# An antibody Fv against a Flavobacteriaceae thymidylate synthase

The target is thymidylate synthase from Flavobacteriaceae, possibly just one domain of it.

Target sequence: MKKSYNTPYGLMECYENYLVFHLASDGVTGEASKEILSFAMKHYVNRKYVFIASRKFASPISPSAYKAINPKYMVGLAIVSESDAVKKEAYNEQGLFNGAFSYFKTIAEAEDWANTVVRKS

Starting Fv: VH: EVQLVESGGGLVQPGGSLRLSCAASGFTLSDYFMHWVRQAPGKGLEWVASILPPRDLISYADSVKGRFTISADTSKNTAYLQMNSLRAEDTAVYYCARADYPWRPGRPGAAGEGFGYWGQGTLVTVSS VL: DIQMTQSPSSLSASVGDRVTITCRASQSVSNWLAWYQQKPGKAPKLLIYSATSLQSGVPSRFSGSRSGTDFTLTISSLQPEDFATYYCQQLFDSVRTFGQGTKVEIK

Here is the predicted structure of the unmutated complex.
């Protein structure tokens, strides 16, 4: 782990090839989504990474937030939760992301996947 | 009642090693960021290391990176600072501190996780 | 790393004076700044968290404020027990940097 940040939206842990964002429980609005992605982009300037979103709640990410993603650098998105409701929302979001997308029950599984995604991209 | 008790300080020669302990009571150590902060005689506070046990999320000051290792034993409710390759400039009182709020996934972050609880410190003297 | 610069390094004041201590961050730290008081031979005590929030049990004469990257601790009416060294600390990133400290002495 290289660095972490206490953002208004949760703890963002930054690693070499991926970040783990522990999202706060109040859901993710369109403005919040854009700000969350901006923290990631500021840390990973000109580097490929996977965004691992750890969610405890079913909350869709705004479609407009996906427009702010630079797919050259944010090459993967993983949703992590033990919640079946979150799993269902993740599948509904899959078509909005133009890159590698997956769902996992544990952060460890997502971390292993993220390293593979960055190597292949 | 939250208590933090440091132990393990003492006199050690340059190049030597020492392990500090921070025994916690009144709370579950694994719920919180735990910190080590040091203060050289007559000097200001210097943050040394932090750990969040459930995530094994660890950070170090550049001045100690590669020489010091922070760890936690949740079964003993105790945090540790292993200090290797000690130098004269490591001479300080070492404080253990706890974040003011517990960290939990999905809870709004403990923004500004001020160090709300401190031990009374343990003195480390590195001298030949 | 984020640098935290306190000023002044020391000051002398009389009981009843309004005291202001400043802390400047080298980059934005949002509101994630804490203020501590430390008396000789004692561990630090948290006074202010999140730039402006008063810690439980801290007298209301203490207050914090933020303007961009500039942070201020104010003691509205200095008391004899307030002579101490004061530290700011940024808590935005994982390198939890303290300022150098400000010693407040009673005239």

Residues are numbered sequentially along each chain, not by an antibody scheme. Every structure and binding outcome described here is computed rather than measured.

In the starting design, light-chain CDR-L3 lies along the target's N-terminal strand. Light L91 and F92 hydrogen-bond through their backbones to target N6, light S94 does so to target S4, and light D93 forms a salt bridge with target K3. Light W32 rests against target N6 and P8.

On the heavy chain, R55 pairs with target E13 and leans on target H22, while L57 meets target M1 and E13. Heavy W103 covers target L11 and H22, and heavy G106 makes a backbone hydrogen bond to target S25.

Each candidate is built on, and compared with, the baseline: the best design so far.

## 1. Heavy P108F

With heavy P108F, the design ranks far worse than the baseline. This CDR-H3 proline only grazes target A24, yet the variant cannot be placed reliably on the target. Proline restricts the backbone, so the mutation may disturb the loop's shape, and the large phenyl ring may also be hard to accommodate.

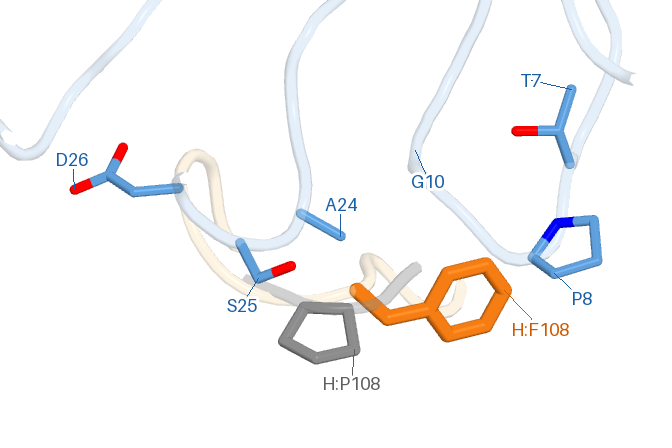
Heavy P108F near target P8, A24, S25 and D26, with the old side chain gray, the new one orange and target residues blue. Each close-up shows one of several predicted models, with close polar atoms joined by dashes; the text follows the consensus of the predictions, so the two can differ.

## 2. Heavy R55H and G106A

Heavy R55H with heavy G106A scores far below the baseline, leaving the binding mode uncertain. Histidine is shorter than arginine and usually neutral, a poor substitute in the salt bridge to target E13. Alanine may restrict the backbone that bonds to target S25. Either mutation could be responsible.

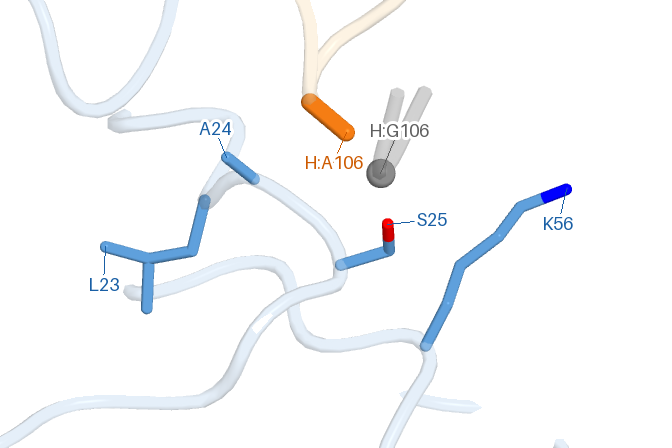
Heavy G106A, overlaid on the baseline pose, with target L23, A24, S25 and K56.

## 3. Heavy I58P

Heavy I58P ranks worse. The isoleucine, in CDR-H2, makes only marginal contact with target M1, and the variant yields no dependable pose. Proline removes a backbone NH and limits rotation, which may distort the segment carrying heavy R55 and L57.

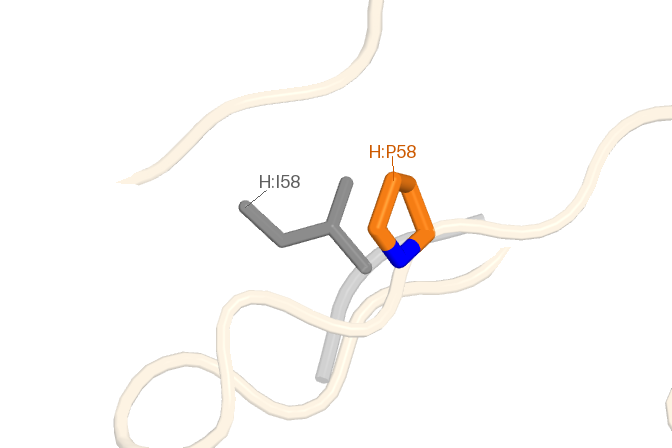
Heavy I58P, with no target residue close enough to be drawn.

## 4. Light L91D, D93L and S94W

Together, light L91D, D93L and S94W are predicted to destabilize the complex greatly. The original residues all engage the target's first strand, at N6, K3 and S4 respectively, and the new arrangement is unresolved. Leucine cannot keep the salt bridge to target K3, while the added charge at light 91 and bulk at light 94 may compound the loss.

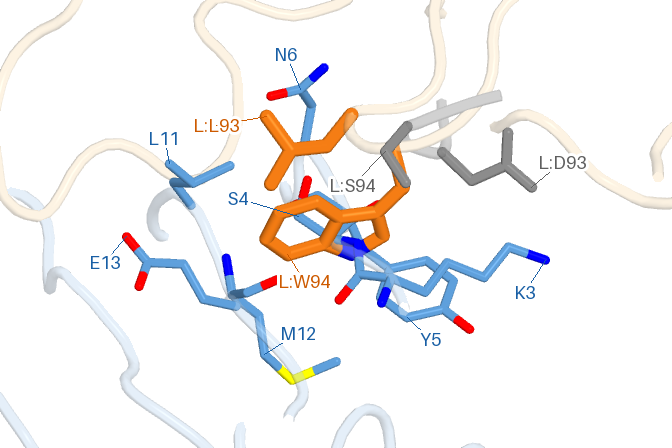
Light S94W and D93L, overlaid on the baseline pose, beside target K3, S4, Y5 and N6.

## 5. Heavy R55V

Computed binding goes down sharply with heavy R55V. Arginine reaches target E13 with its charged tip and lies against target H22. Valine has neither the charge nor the length, which probably explains why no convincing pose emerges. This single mutation shows that the position matters in its own right.

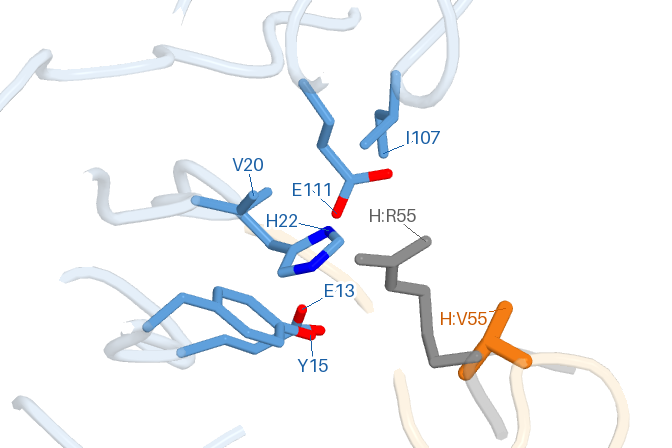
Heavy R55V, overlaid on the baseline pose, with target E13, Y15 and H22.

## 6. Light D93S

Light D93S makes the modelled interaction much weaker. Aspartate sits against target K3 and Y5 and complements the lysine's positive charge. Serine is still polar but cannot form a salt bridge, and the docking becomes uncertain. Polarity alone appears insufficient here.

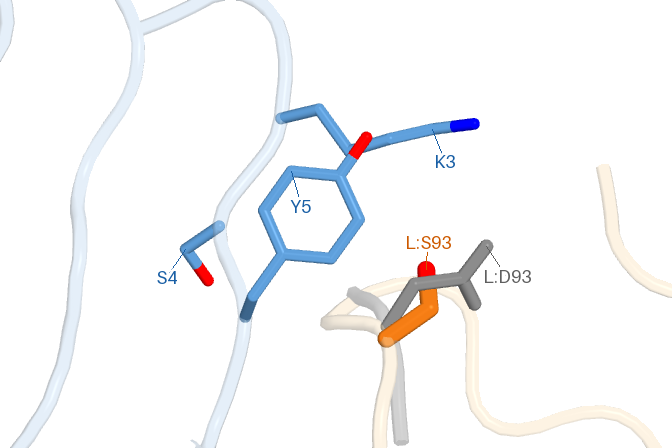
Light D93S beside target K3, S4 and Y5.

## 7. Heavy P105D and P108A, light S94L

The candidate combining heavy P105D, heavy P108A and light S94L ranks far worse, without a trustworthy pose. The prolines only brush target K56 and A24 respectively, but replacing both may loosen CDR-H3. Leucine also removes the serine hydroxyl next to target S4. These effects cannot be separated.

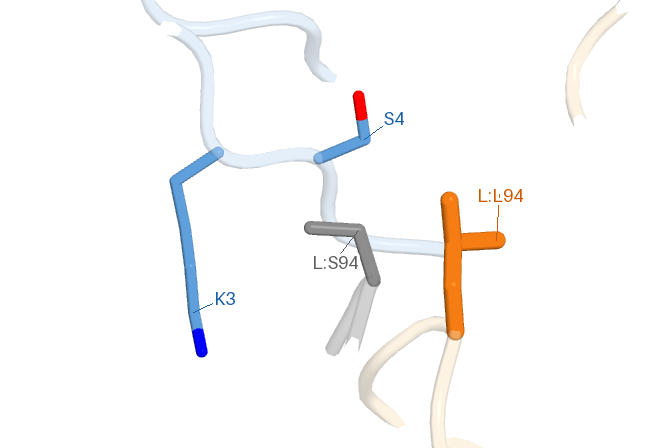
Light S94L beside target K3 and S4.

## 8. Heavy L52F and R55Q, light S94T

Heavy L52F, heavy R55Q and light S94T together score far below the baseline, and the Fv's placement is unclear. Heavy L52 has no lasting target contact, and threonine retains a hydroxyl for the site by target S4. Glutamine gives up the charge facing target E13, making it the likeliest cause given candidate 5, though the others may contribute.

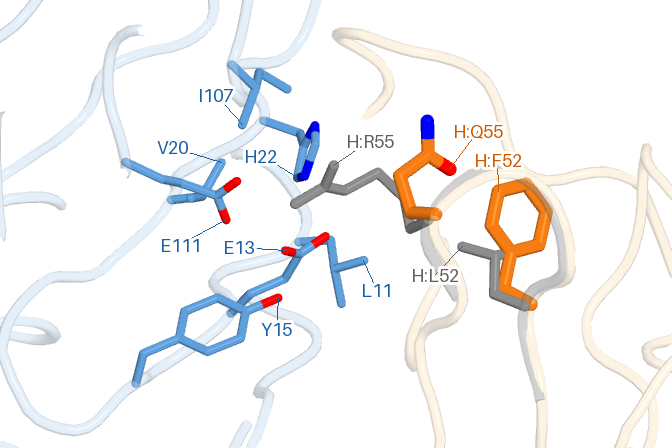
Heavy R55Q and L52F, overlaid on the baseline pose, with target L11, E13 and H22.

## 9. Heavy W103Q and G106Y, light F92R

With heavy W103Q, heavy G106Y and light F92R, computed binding goes down steeply. Polar side chains replace the aromatic rings that cover target L11, H22 and Y5, and a bulky tyrosine replaces the glycine bonded to target S25. Lost packing and a strained loop are both plausible, but the model offers no reliable pose to check.

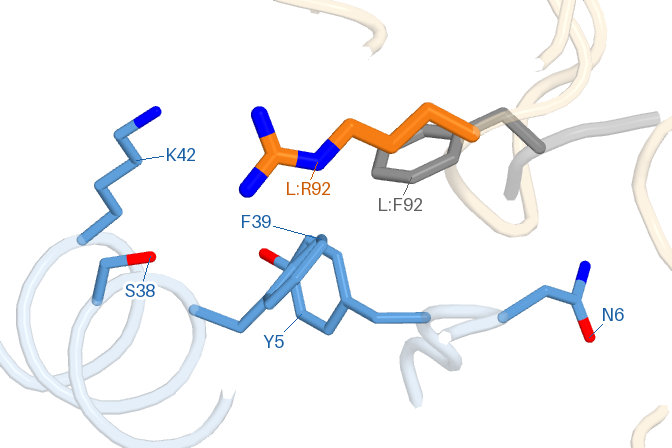
Light F92R with target Y5, N6, F39 and K42.

## 10. Heavy G106K, light L91I and D93L

Combining heavy G106K with light L91I and D93L is predicted to destabilize the complex severely, and no clear binding mode remains. Light L91 bonds to target N6 through its backbone, which isoleucine could also do. The lost charge opposite target K3 and the long side chain next to target S25 are stronger suspects.

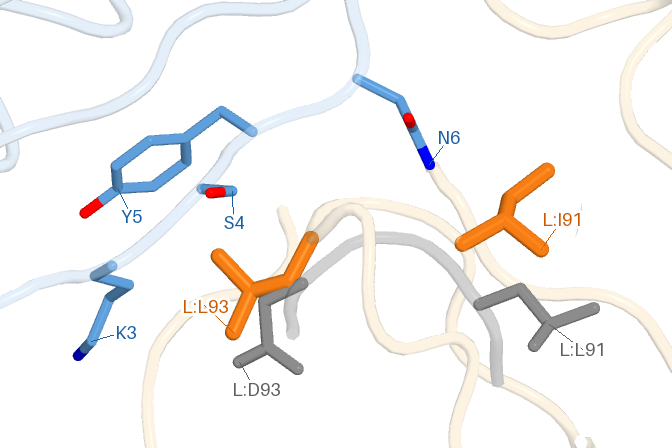
Light D93L and L91I with target K3, S4, Y5 and N6.

## 11. Heavy R55I

Heavy R55I scores far below the baseline. Isoleucine offers more nonpolar surface than valine, but the pose is again undetermined. Hydrophobic bulk near target H22 apparently cannot replace arginine's reach and its salt bridge to target E13.

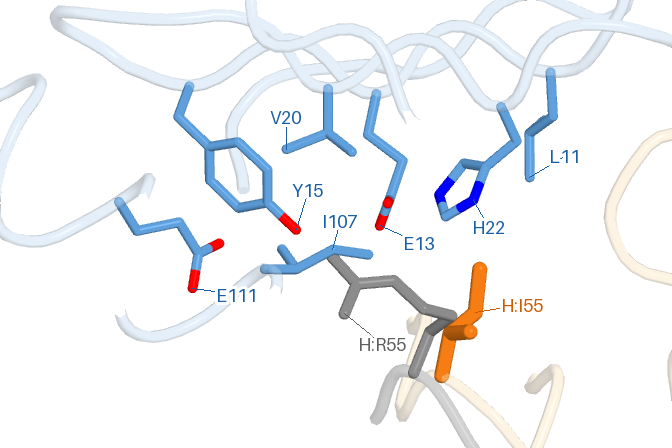
Heavy R55I with target L11, E13, Y15 and H22.

## 12. Heavy W103V and R107T

The modelled interaction gets much weaker with heavy W103V and R107T, and the complex is poorly defined. Heavy R107 has no persistent target contact, whereas heavy W103 spreads over target L11 and H22. Valine's much smaller surface is the likelier explanation, although the arginine could matter indirectly.

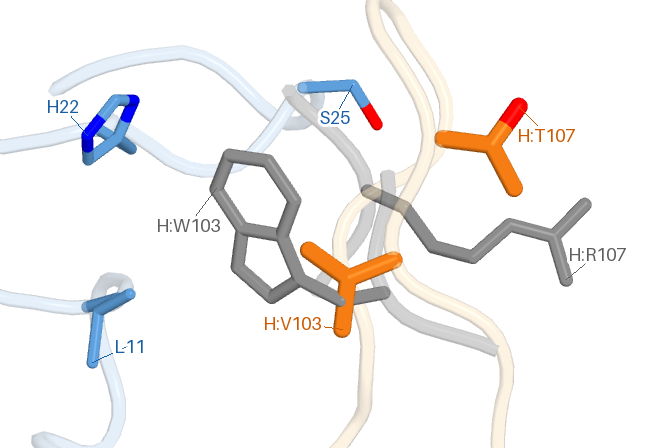
Heavy W103V and R107T, overlaid on the baseline pose, with target L11, H22 and S25.

## 13. Heavy I58R

Heavy I58R ranks better and becomes the baseline. Arginine, like isoleucine, only skims target M1, so the contacts do not explain the gain. Unlike the proline in candidate 3, it keeps a normal backbone NH.

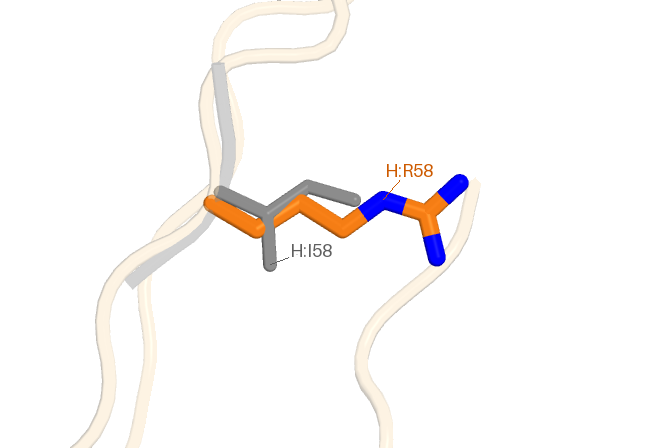
Heavy I58R, with no target residue near enough to be shown.

## 14. Heavy P108G, light D93N

Heavy P108G with light D93N ranks far worse than the new baseline. Asparagine still rests against target K3 and Y5 but loses the salt bridge. Proline's packing against target A24 gives way to glancing contacts with target P8, G10 and A24, and light F92 loses touch with target F39. Since asparagine nearly matches aspartate in shape, the result fits a need for charge, though a more flexible CDR-H3 may share the blame.

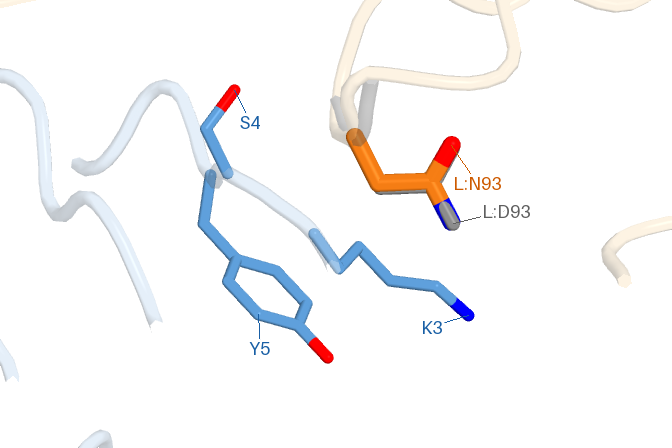
Light D93N beside target K3, S4 and Y5.

## 15. Heavy G109D, light L91I

Computed binding goes down with heavy G109D and light L91I. The glycine's faint contact with target T7 disappears, and aspartate finds no steady partner. Isoleucine preserves the backbone bond to target N6. Elsewhere, light D1 gains a salt bridge to target K3, but light D93 stops packing against target Y5. A subtle shift in CDR-L3 or an unpaired charge in CDR-H3 could account for the decline.

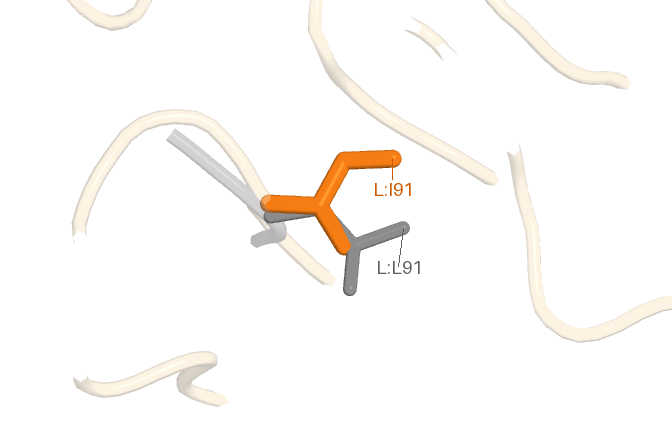
Light L91I, with no target residue close enough to be drawn.

## 16. Heavy G109S, light W32Q

Heavy G109S and light W32Q together are predicted to stabilize the complex, and both enter the baseline. Where glycine merely grazed target T7, serine lies against target P8 and hydrogen-bonds to its backbone and to target D26. Glutamine preserves tryptophan's packing and hydrogen bond at target N6, so a large ring seems unnecessary there. Heavy G106 also adds a bond to target S25, and heavy E113 meets target N6. The richer polar network may explain the gain, but neither mutation is tested alone.

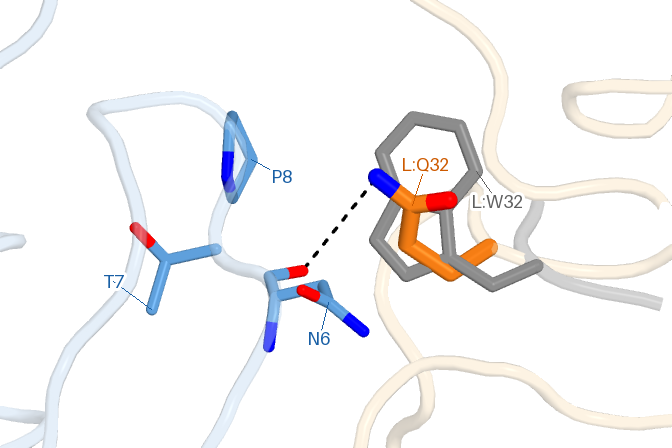
Light W32Q with target N6, T7 and P8.

## 17. Heavy R104Y and S109G, light S94D

With heavy R104Y, heavy S109G and light S94D, the modelled interaction gets stronger, and all three are kept. Aspartate retains serine's hydrogen bonds to the backbone of target S4, bonds further to that residue and adds a salt bridge to target K3. Heavy 104 has no steady target contact before or after.

Restoring glycine at heavy 109 gives up the contacts with target P8 and the side-chain bond to target D26, but the backbone bond survives. Heavy P108 and A110 now engage target D26 too, and heavy L57 reaches target L11. The added charge pairing is an attractive explanation, though its contribution is not isolated.

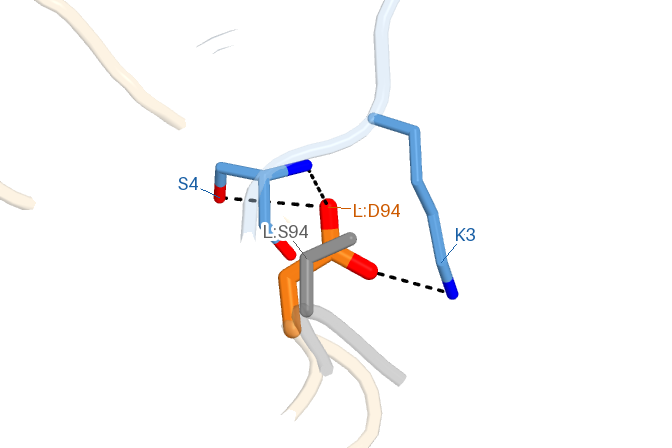
Light S94D beside target K3 and S4.

## The final design

Candidate 17 is the best overall, ranking far better than the start with a confidently predicted interface. It carries heavy I58R and R104Y and light W32Q and S94D.

Final Fv: VH: EVQLVESGGGLVQPGGSLRLSCAASGFTLSDYFMHWVRQAPGKGLEWVASILPPRDLRSYADSVKGRFTISADTSKNTAYLQMNSLRAEDTAVYYCARADYPWYPGRPGAAGEGFGYWGQGTLVTVSS VL: DIQMTQSPSSLSASVGDRVTITCRASQSVSNQLAWYQQKPGKAPKLLIYSATSLQSGVPSRFSGSRSGTDFTLTISSLQPEDFATYYCQQLFDDVRTFGQGTKVEIK

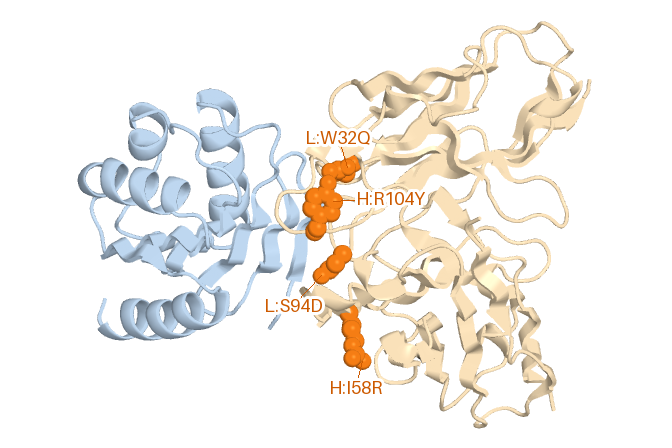
The whole final complex, with the target pale blue, the binder pale orange and side chains that differ from the start as orange spheres.

## What this target wants from a binder

The predictions favor complementary charges at two sites: arginine at heavy 55 for target E13, and aspartate at light 93 for target K3. Single mutations support both. A second aspartate at light 94 appears to suit target K3 and S4, whereas tryptophan, leucine and threonine there occur only in poorer combinations.

The models also favor backbone pairing between CDR-L3 and target S4 and N6, with a hydrogen-bonding side chain such as glutamine at light 32. Aromatic rings supply the packing: heavy W103 over target L11 and H22, and light F92 against target Y5, T7 and F39. The evidence for these comes from contacts and combined mutations, so it is less direct.

Along target S25 and D26, CDR-H3 works largely through its backbone. The predictions favor glycine at heavy 106, proline at heavy 108, and glycine or serine at heavy 109. They argue against neutralizing heavy 55 or light 93, shrinking heavy W103, and putting phenylalanine at heavy 108 or proline at heavy 58. As those last two positions show, a residue with little target contact can still matter to predicted binding.